Side-chain swaps in an antibody Fv against TonB

The target is TonB, an energy transducer from Stenotrophomonas indicatrix: MTYWKPVEGTFRPQLNVDPGRVPFAEEVTVAYSVNKRGRTYDVKVVEAKPSTAFSGWALNAVKAMRFTATDSNTERTPIRSEMTARWGGGK

The starting binder is an antibody Fv of 228 residues: VH: EVQLEESGPELVKPGASVKISCKASGYSITNYDMNWLRQKPGQGLEWIGWVFDDVSGYNEKFKDKATLTADTSSSIVYMHLSSLTSDDNAVYFCTRLDFEAYFDYWGEGTLLTVSS VL: DILMTQTPLSLPVSLGDQASISCRSSQSLLYKNGISYLEWYLQKPGQSPTLLIYKASNRYSGVPDRFSGSGSGTDFTLKISRVEAEDLGVYYCFQVLSPPLTFGAGTKLEVK

Here is the predicted structure of the unmutated complex.
Amino acid sequence: MTYWKPVEGTFRPQLNVDPGRVPFAEEVTVAYSVNKRGRTYDVKVVEAKPSTAFSGWALNAVKAMRFTATDSNTERTPIRSEMTARWGGGK
Amino acid sequence: EVQLEESGPELVKPGASVKISCKASGYSITNYDMNWLRQKPGQGLEWIGWVFDDVSGYNEKFKDKATLTADTSSSIVYMHLSSLTSDDNAVYFCTRLDFEAYFDYWGEGTLLTVSS
Amino acid sequence: DILMTQTPLSLPVSLGDQASISCRSSQSLLYKNGISYLEWYLQKPGQSPTLLIYKASNRYSGVPDRFSGSGSGTDFTLKISRVEAEDLGVYYCFQVLSPPLTFGAGTKLEVK
């Protein structure tokens, strides 16, 4: 993102999984806004693939993200953006 | 053991609203999406939508009919159905979506009857 | 929307027969990870549905091995090698690849 940079390590999806089972790859696209303090708000699911599984987990992960303004964003202007959260995807 | 306990049968008049509950035990509802389905008498299953905490997603067919909410402190998920007509006569199921993308636990179903 | 077409809609059998149920989707259920997101559920009269098969061919825990699922993409089959009385009811295929999530119309397995 040109105006805001995510703080490394603040995207942390967490799951309780049964022993011996791991989530397969999933994609959830989440729309969110970033305020002047670098916090997300107005978080919504745009699309899930394959369907709905873990969409709530992706929402929580995006809600916990933090951002810092880039040098080009001296006004700390709020933005609206999207992120695709991916789950699993192989070993 | 995981259990989903739905509220009992509802008999309502046209134009009314109803709120159906699904109480989860044996796991934390902060870890799984809860889904709702509808089955009209003698018919198949329709997916209504899902809810997780304060966020929900809907089948467009039900977007103006159903509102899904969760109370994580009490482990209860709710479905609010508005402007009821006889077209809403059905059994309504809550079900948990597992990490492998399947419905592993189901409520017993809530029969809704909208009498003319 | 992905339409799910089951055939037959009614399948009368004698106990001990093999049964075979077809499900076809209007769009491929095969995801880029090589998995087809197709499921089979059994609903007995007056009960909630129960899961039999997920990801086209995986039996859910506790499901007898007389149940088998096969197929990929758009064409799927559920087979019951020897039908027992507890297998009677309505079978649904279900796609979980893309919202809105959609079921087939059901196949009623009943004694002839």

The site on TonB spans a helical stretch from S55 to K63, strand residues including E26, V45, K49 and W87, and loops that include N16, R21, F24 and P50 to F54. Binder residues are marked VH or VL and numbered sequentially along each chain; unmarked residues belong to the target.

Every structure and binding verdict here comes from computation, not from experiment. Each variant is built on the running best and compared with it, beginning with the starting design.

1. What does V to L at position 96 of VL do? The starting design has no reliable pose, so this CDR-L3 valine has no known contacts. The variant ranks higher and becomes the running best. VL L96 rests against target S51, which suggests that the longer side chain reaches a surface valine cannot.

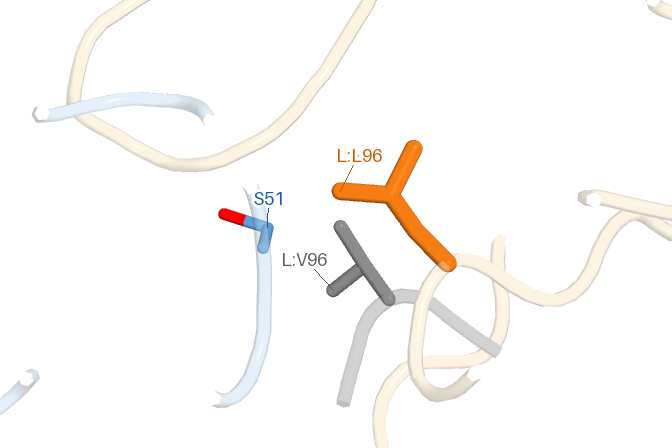
V to L at VL position 96 is shown near target S51, with the old side chain gray, the new one orange and target residues blue. These views use one predicted model apiece and draw its polar contacts as dashes; the text counts only contacts that most of the models share.

2. How does D to E at position 54 of VH fare? The aspartate, in CDR-H2, forms a salt bridge with target K63. Computed binding goes down, and the model no longer places the binder with confidence. Since the charge is unchanged, the extra methylene may put the carboxylate in a poorer position.

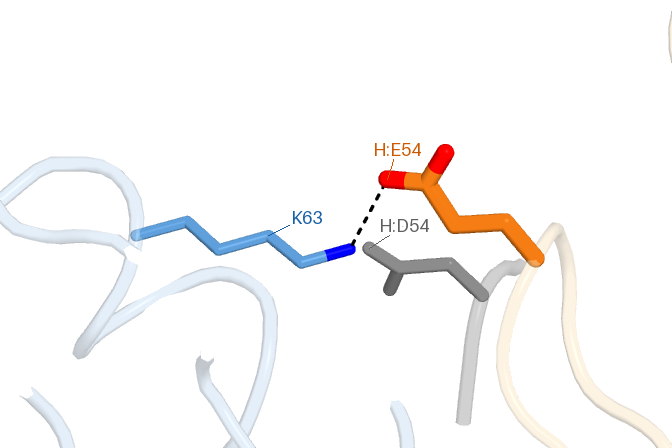
D to E at VH position 54 is shown with target K63.

3. What happens when VL takes K to D at position 32, L to I at position 96 and L to V at position 97? VL K32 forms a salt bridge with target E27, while the leucines touch S51 and P50, respectively. The variant ranks far lower and has no dependable pose. Reversing the charge could repel E27, and beta-branched residues may fit the loop poorly, but the effects cannot be separated.

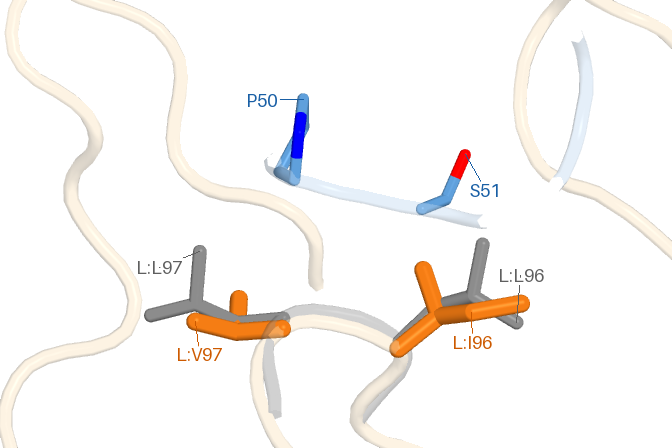
L to I at VL position 96 and L to V at VL position 97 are shown with target P50 and S51, the variant overlaid on the earlier pose.

4. What comes of Y to M at position 31 of VL? This CDR-L1 tyrosine lies against target K49 and P50. The swap is predicted to be harmful, and the pose becomes uncertain. A flexible methionine probably covers the proline ring and lysine stem less well than a flat aromatic ring does.

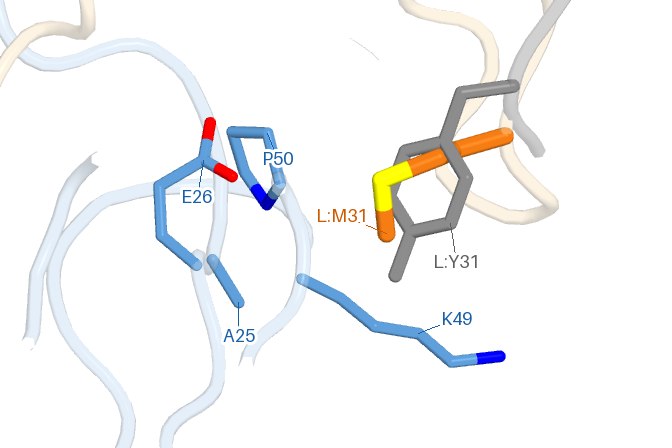
Y to M at VL position 31 is shown with target A25, E26, K49 and P50.

5. How does the model judge D to S at position 98 of VH? The aspartate, in CDR-H3, only grazes target A53. The variant ranks lower, with no trustworthy pose. So faint a contact does not explain the loss; the aspartate may help shape its own loop.

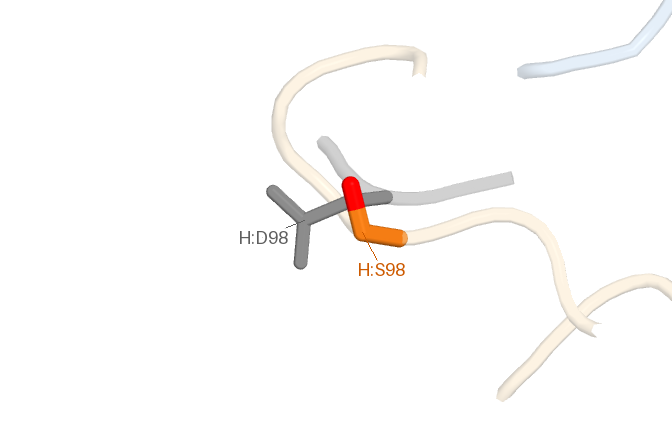
D to S at VH position 98 is shown, with no target residue near enough to draw.

6. What about Y to N at position 31 of VL? The running best still has tyrosine against target K49 and P50. The calculation strongly disfavors this swap and settles on no pose. Asparagine is small and polar, so it likely supplies even less of the needed nonpolar surface than methionine.

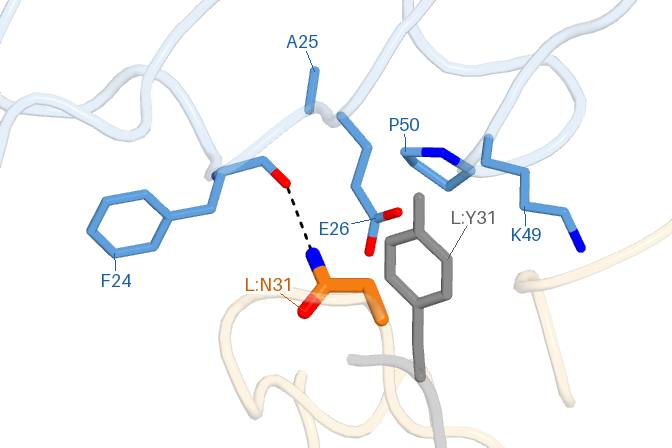
Y to N at VL position 31 is shown with target F24, A25, E26, K49 and P50.

7. What follows from L to A at position 97 of VL? The leucine sits against target P50. By the model, this variant is less likely to bind, and its placement is unclear. A lone methyl group is probably too short to reach the proline.

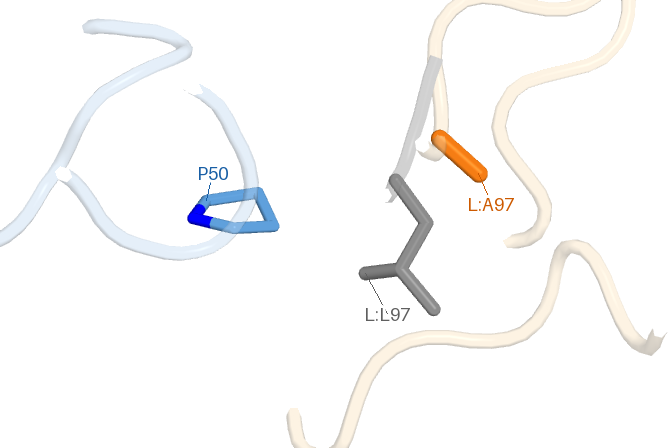
L to A at VL position 97 is shown with target P50.

8. What is the effect of P to D at position 99 of VL? This CDR-L3 proline makes no consistent contact with the target. Computed binding goes up, and the swap is carried forward. VL D99 hydrogen-bonds to target S51 and T52 and nestles against T52. Elsewhere, VH W50 gains a hydrogen bond to T52 and contact with L59, and VH Y32 meets V17. A carboxylate plausibly suits this hydroxyl-bearing loop, where a proline side chain offers no hydrogen bonds.

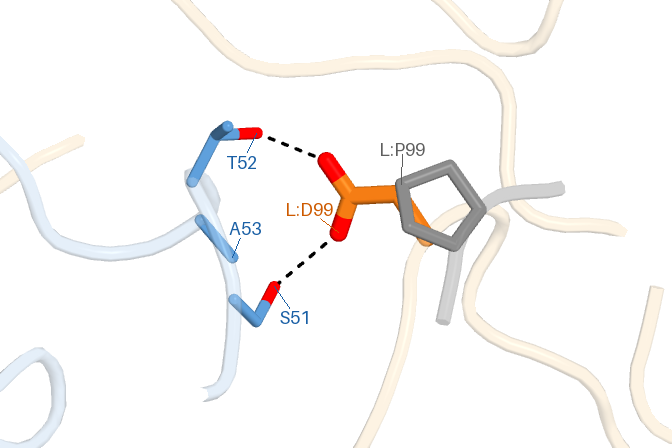
P to D at VL position 99 is shown with target S51, T52 and A53.

9. How does L to M at position 97 of VL compare? In the current pose, the leucine merely brushes target P50 and S51. The swap is predicted to be helpful and joins the running best. VL M97 settles onto P50, although VH Y32 loses touch with V17. The long, unbranched side chain seems to close a gap that leucine leaves.

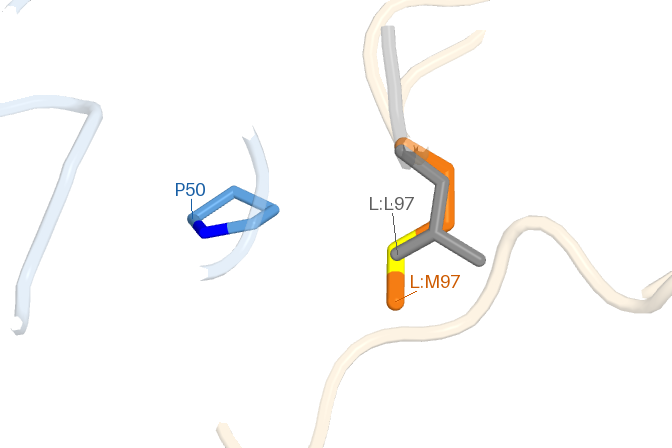
L to M at VL position 97 is shown with target P50.

10. What does F to H at position 99 of VH change? This CDR-H3 phenylalanine lies against target V17, R21 and F54. The variant ranks lower. VH H99 keeps V17 and F54 but loses R21, so in this pose the smaller, more polar ring probably fills the space less well.

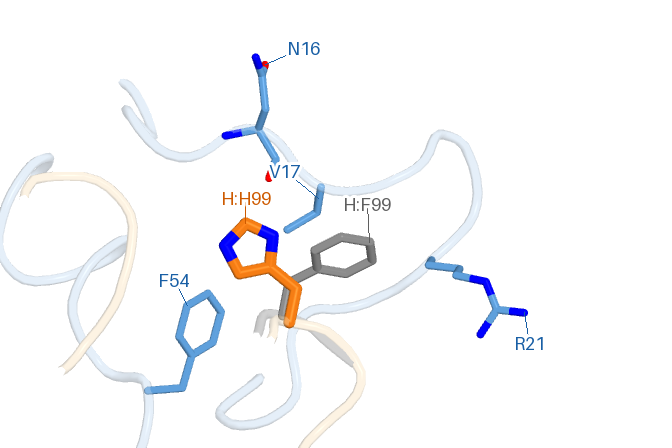
F to H at VH position 99 is shown with target N16, V17, R21 and F54.

11. What results from W to D at position 50 of VH? The CDR-H2 tryptophan covers target V45, T52, A53 and L59 and hydrogen-bonds to T52. Computed binding drops sharply, leaving no credible pose. The likely cost is replacing a broad ring with a small charged group over a mostly nonpolar patch.

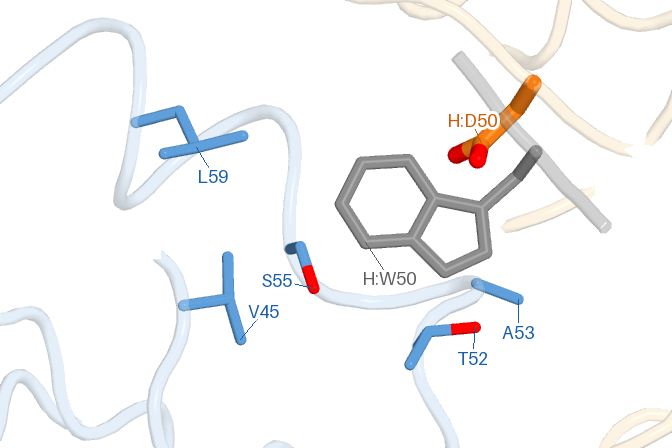
W to D at VH position 50 is shown with target V45, T52, A53, S55 and L59.

12. How do N to Y at position 31 of VH, W to I at position 50 of VH and L to S at position 96 of VL act together? VH N31 touches target N16, VH W50 holds the patch around T52, and VL L96 now leans on F24. The variant is far less likely to bind, by the model, and lacks a firm pose. Isoleucine cannot make the indole's hydrogen bond and serine gives up nonpolar bulk, but no single swap can be blamed.

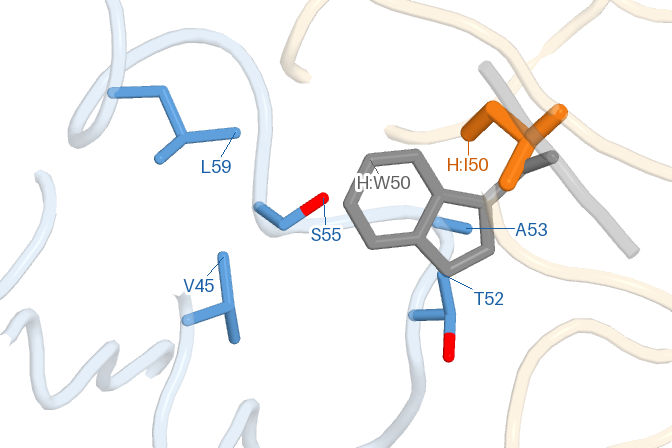
W to I at VH position 50 is shown with target V45, T52, A53, S55 and L59.

13. What happens with Y to W at position 32 of VH? This CDR-H1 tyrosine has no lasting target contact. The swap is predicted to be harmless but brings no clear gain, so the running best stands. VH W32 reaches target F54, VH E100 meets V22, VH Y102 hydrogen-bonds to R21, and VL Y31 trades E26 for A25. Added contacts evidently need not raise the ranking.

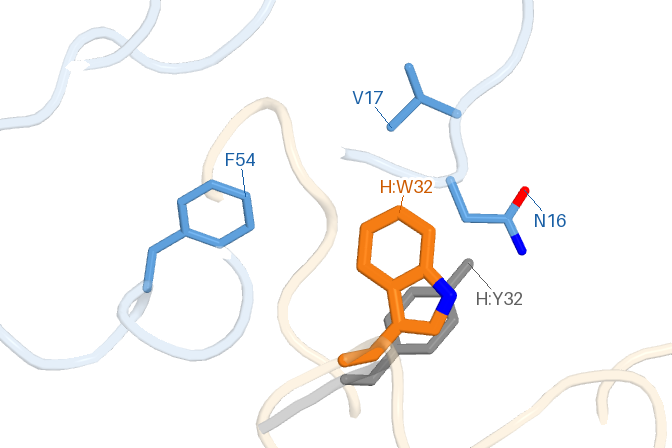
Y to W at VH position 32 is shown with target N16, V17 and F54.

14. Where does A to L at position 101 of VH lead? The CDR-H3 alanine is tucked against target F24. The variant ranks far lower, and the model cannot place it reliably. The space probably fits a methyl group and little more.

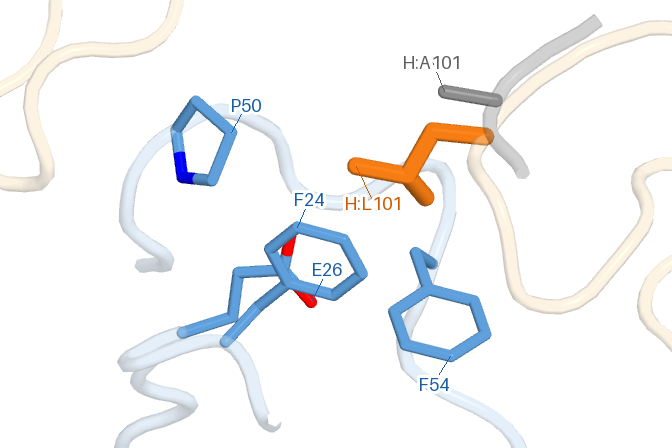
A to L at VH position 101 is shown with target F24, E26, P50 and F54.

15. What does D to T at position 99 of VL bring? The aspartate touches and hydrogen-bonds to target S51 and T52. The swap is predicted to be very harmful. VL T99 hardly reaches T52; VH W50 also loses its hydrogen bond to T52, VH D33 leaves A53, and VL L96 leaves F24. A short hydroxyl side chain apparently cannot replace the carboxylate, which may steady neighboring contacts too.

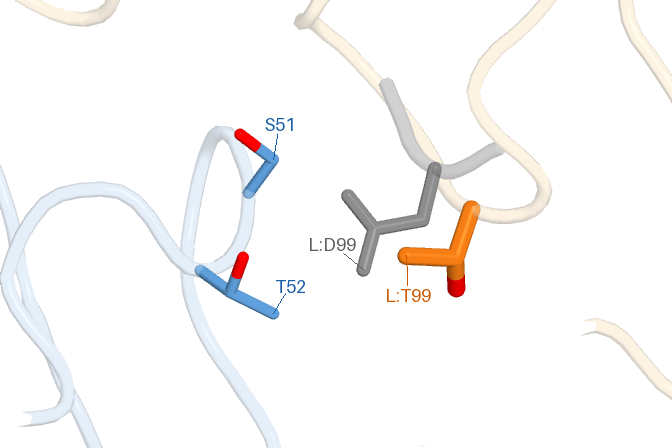
D to T at VL position 99 is shown with target S51 and T52.

16. What comes of combining D to Q at position 33 of VH, F to H at position 99 of VH and Y to F at position 31 of VL? VH D33 touches target A53 and F54 and hydrogen-bonds to the backbone of S55 and G56. VH F99 contacts V17, R21 and F54, and VL Y31 contacts E26, K49 and P50. The calculation favors the combination, which becomes the running best.

The pose shifts. VH Q33 hydrogen-bonds to the T52 backbone and touches G56, VH H99 lies against W57 and W87 and hydrogen-bonds to N60, and VL F31 keeps the tyrosine's partners. VH W50 trades A53 for S55, and VH F52 and VH D53 gain K63, while VH T30 loses a backbone hydrogen bond to N60 and VH L97 leaves F54. Histidine alone was disfavored, so its new surroundings may be what suits it, though no one swap can take the credit.

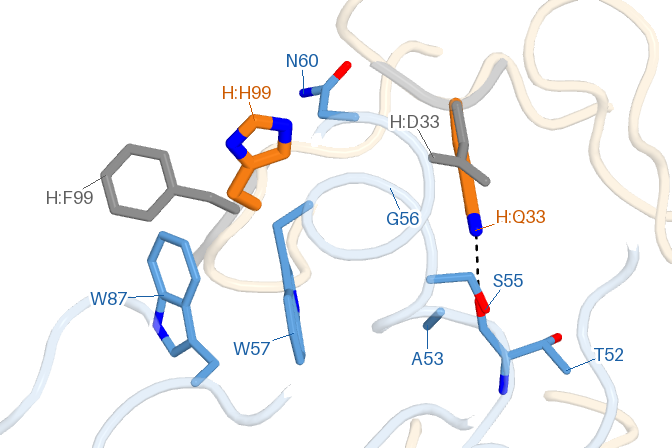
F to H at VH position 99 and D to Q at VH position 33 are shown with target T52, G56, W57, N60, W87 and neighbors, the earlier binder overlaid on the variant's pose.

Variant 16 is the best overall. It ranks far above the start, and its predicted interface is moderately confident. It carries Q33 and H99 in VH, and F31, L96, M97 and D99 in VL: VH: EVQLEESGPELVKPGASVKISCKASGYSITNYQMNWLRQKPGQGLEWIGWVFDDVSGYNEKFKDKATLTADTSSSIVYMHLSSLTSDDNAVYFCTRLDHEAYFDYWGEGTLLTVSS VL: DILMTQTPLSLPVSLGDQASISCRSSQSLLFKNGISYLEWYLQKPGQSPTLLIYKASNRYSGVPDRFSGSGSGTDFTLKISRVEAEDLGVYYCFQLMSDPLTFGAGTKLEVK

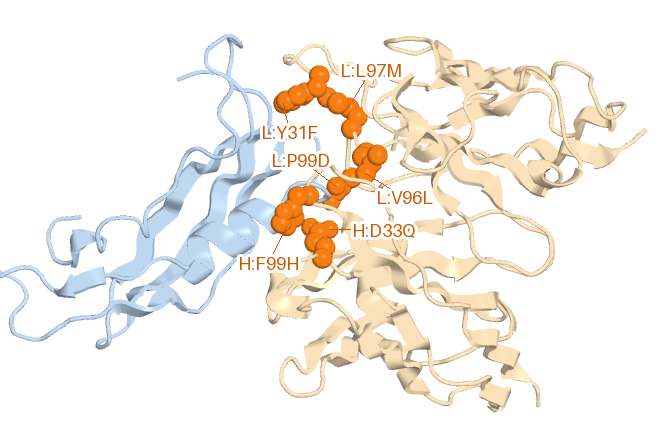
The whole final complex is shown with the target pale blue, the binder pale orange and side chains that differ from the start as orange spheres.

The predictions favor a binder that grips the target loop from P50 to F54 with both chains. VL wants an aromatic ring at position 31 against E26, K49 and P50, leucine at 96 beside A53 and F54, methionine at 97 on P50, and aspartate at 99 hydrogen-bonding to T52. VH wants tryptophan at 50, spanning V45, T52, S55 and L59, and a small residue at 101, where alanine ends up against F54.

Along the helix, the model favors keeping the short acid VH D54 at K63, which VH D53 also pairs with. VH Q33 and VH H99 are supported only as a set with VL F31. The predictions argue against losing the ring at VL 31 or VH 50, shortening VL 97, enlarging VH 101, lengthening VH D54, or replacing VL D99 or VH D98 with a small hydroxyl residue.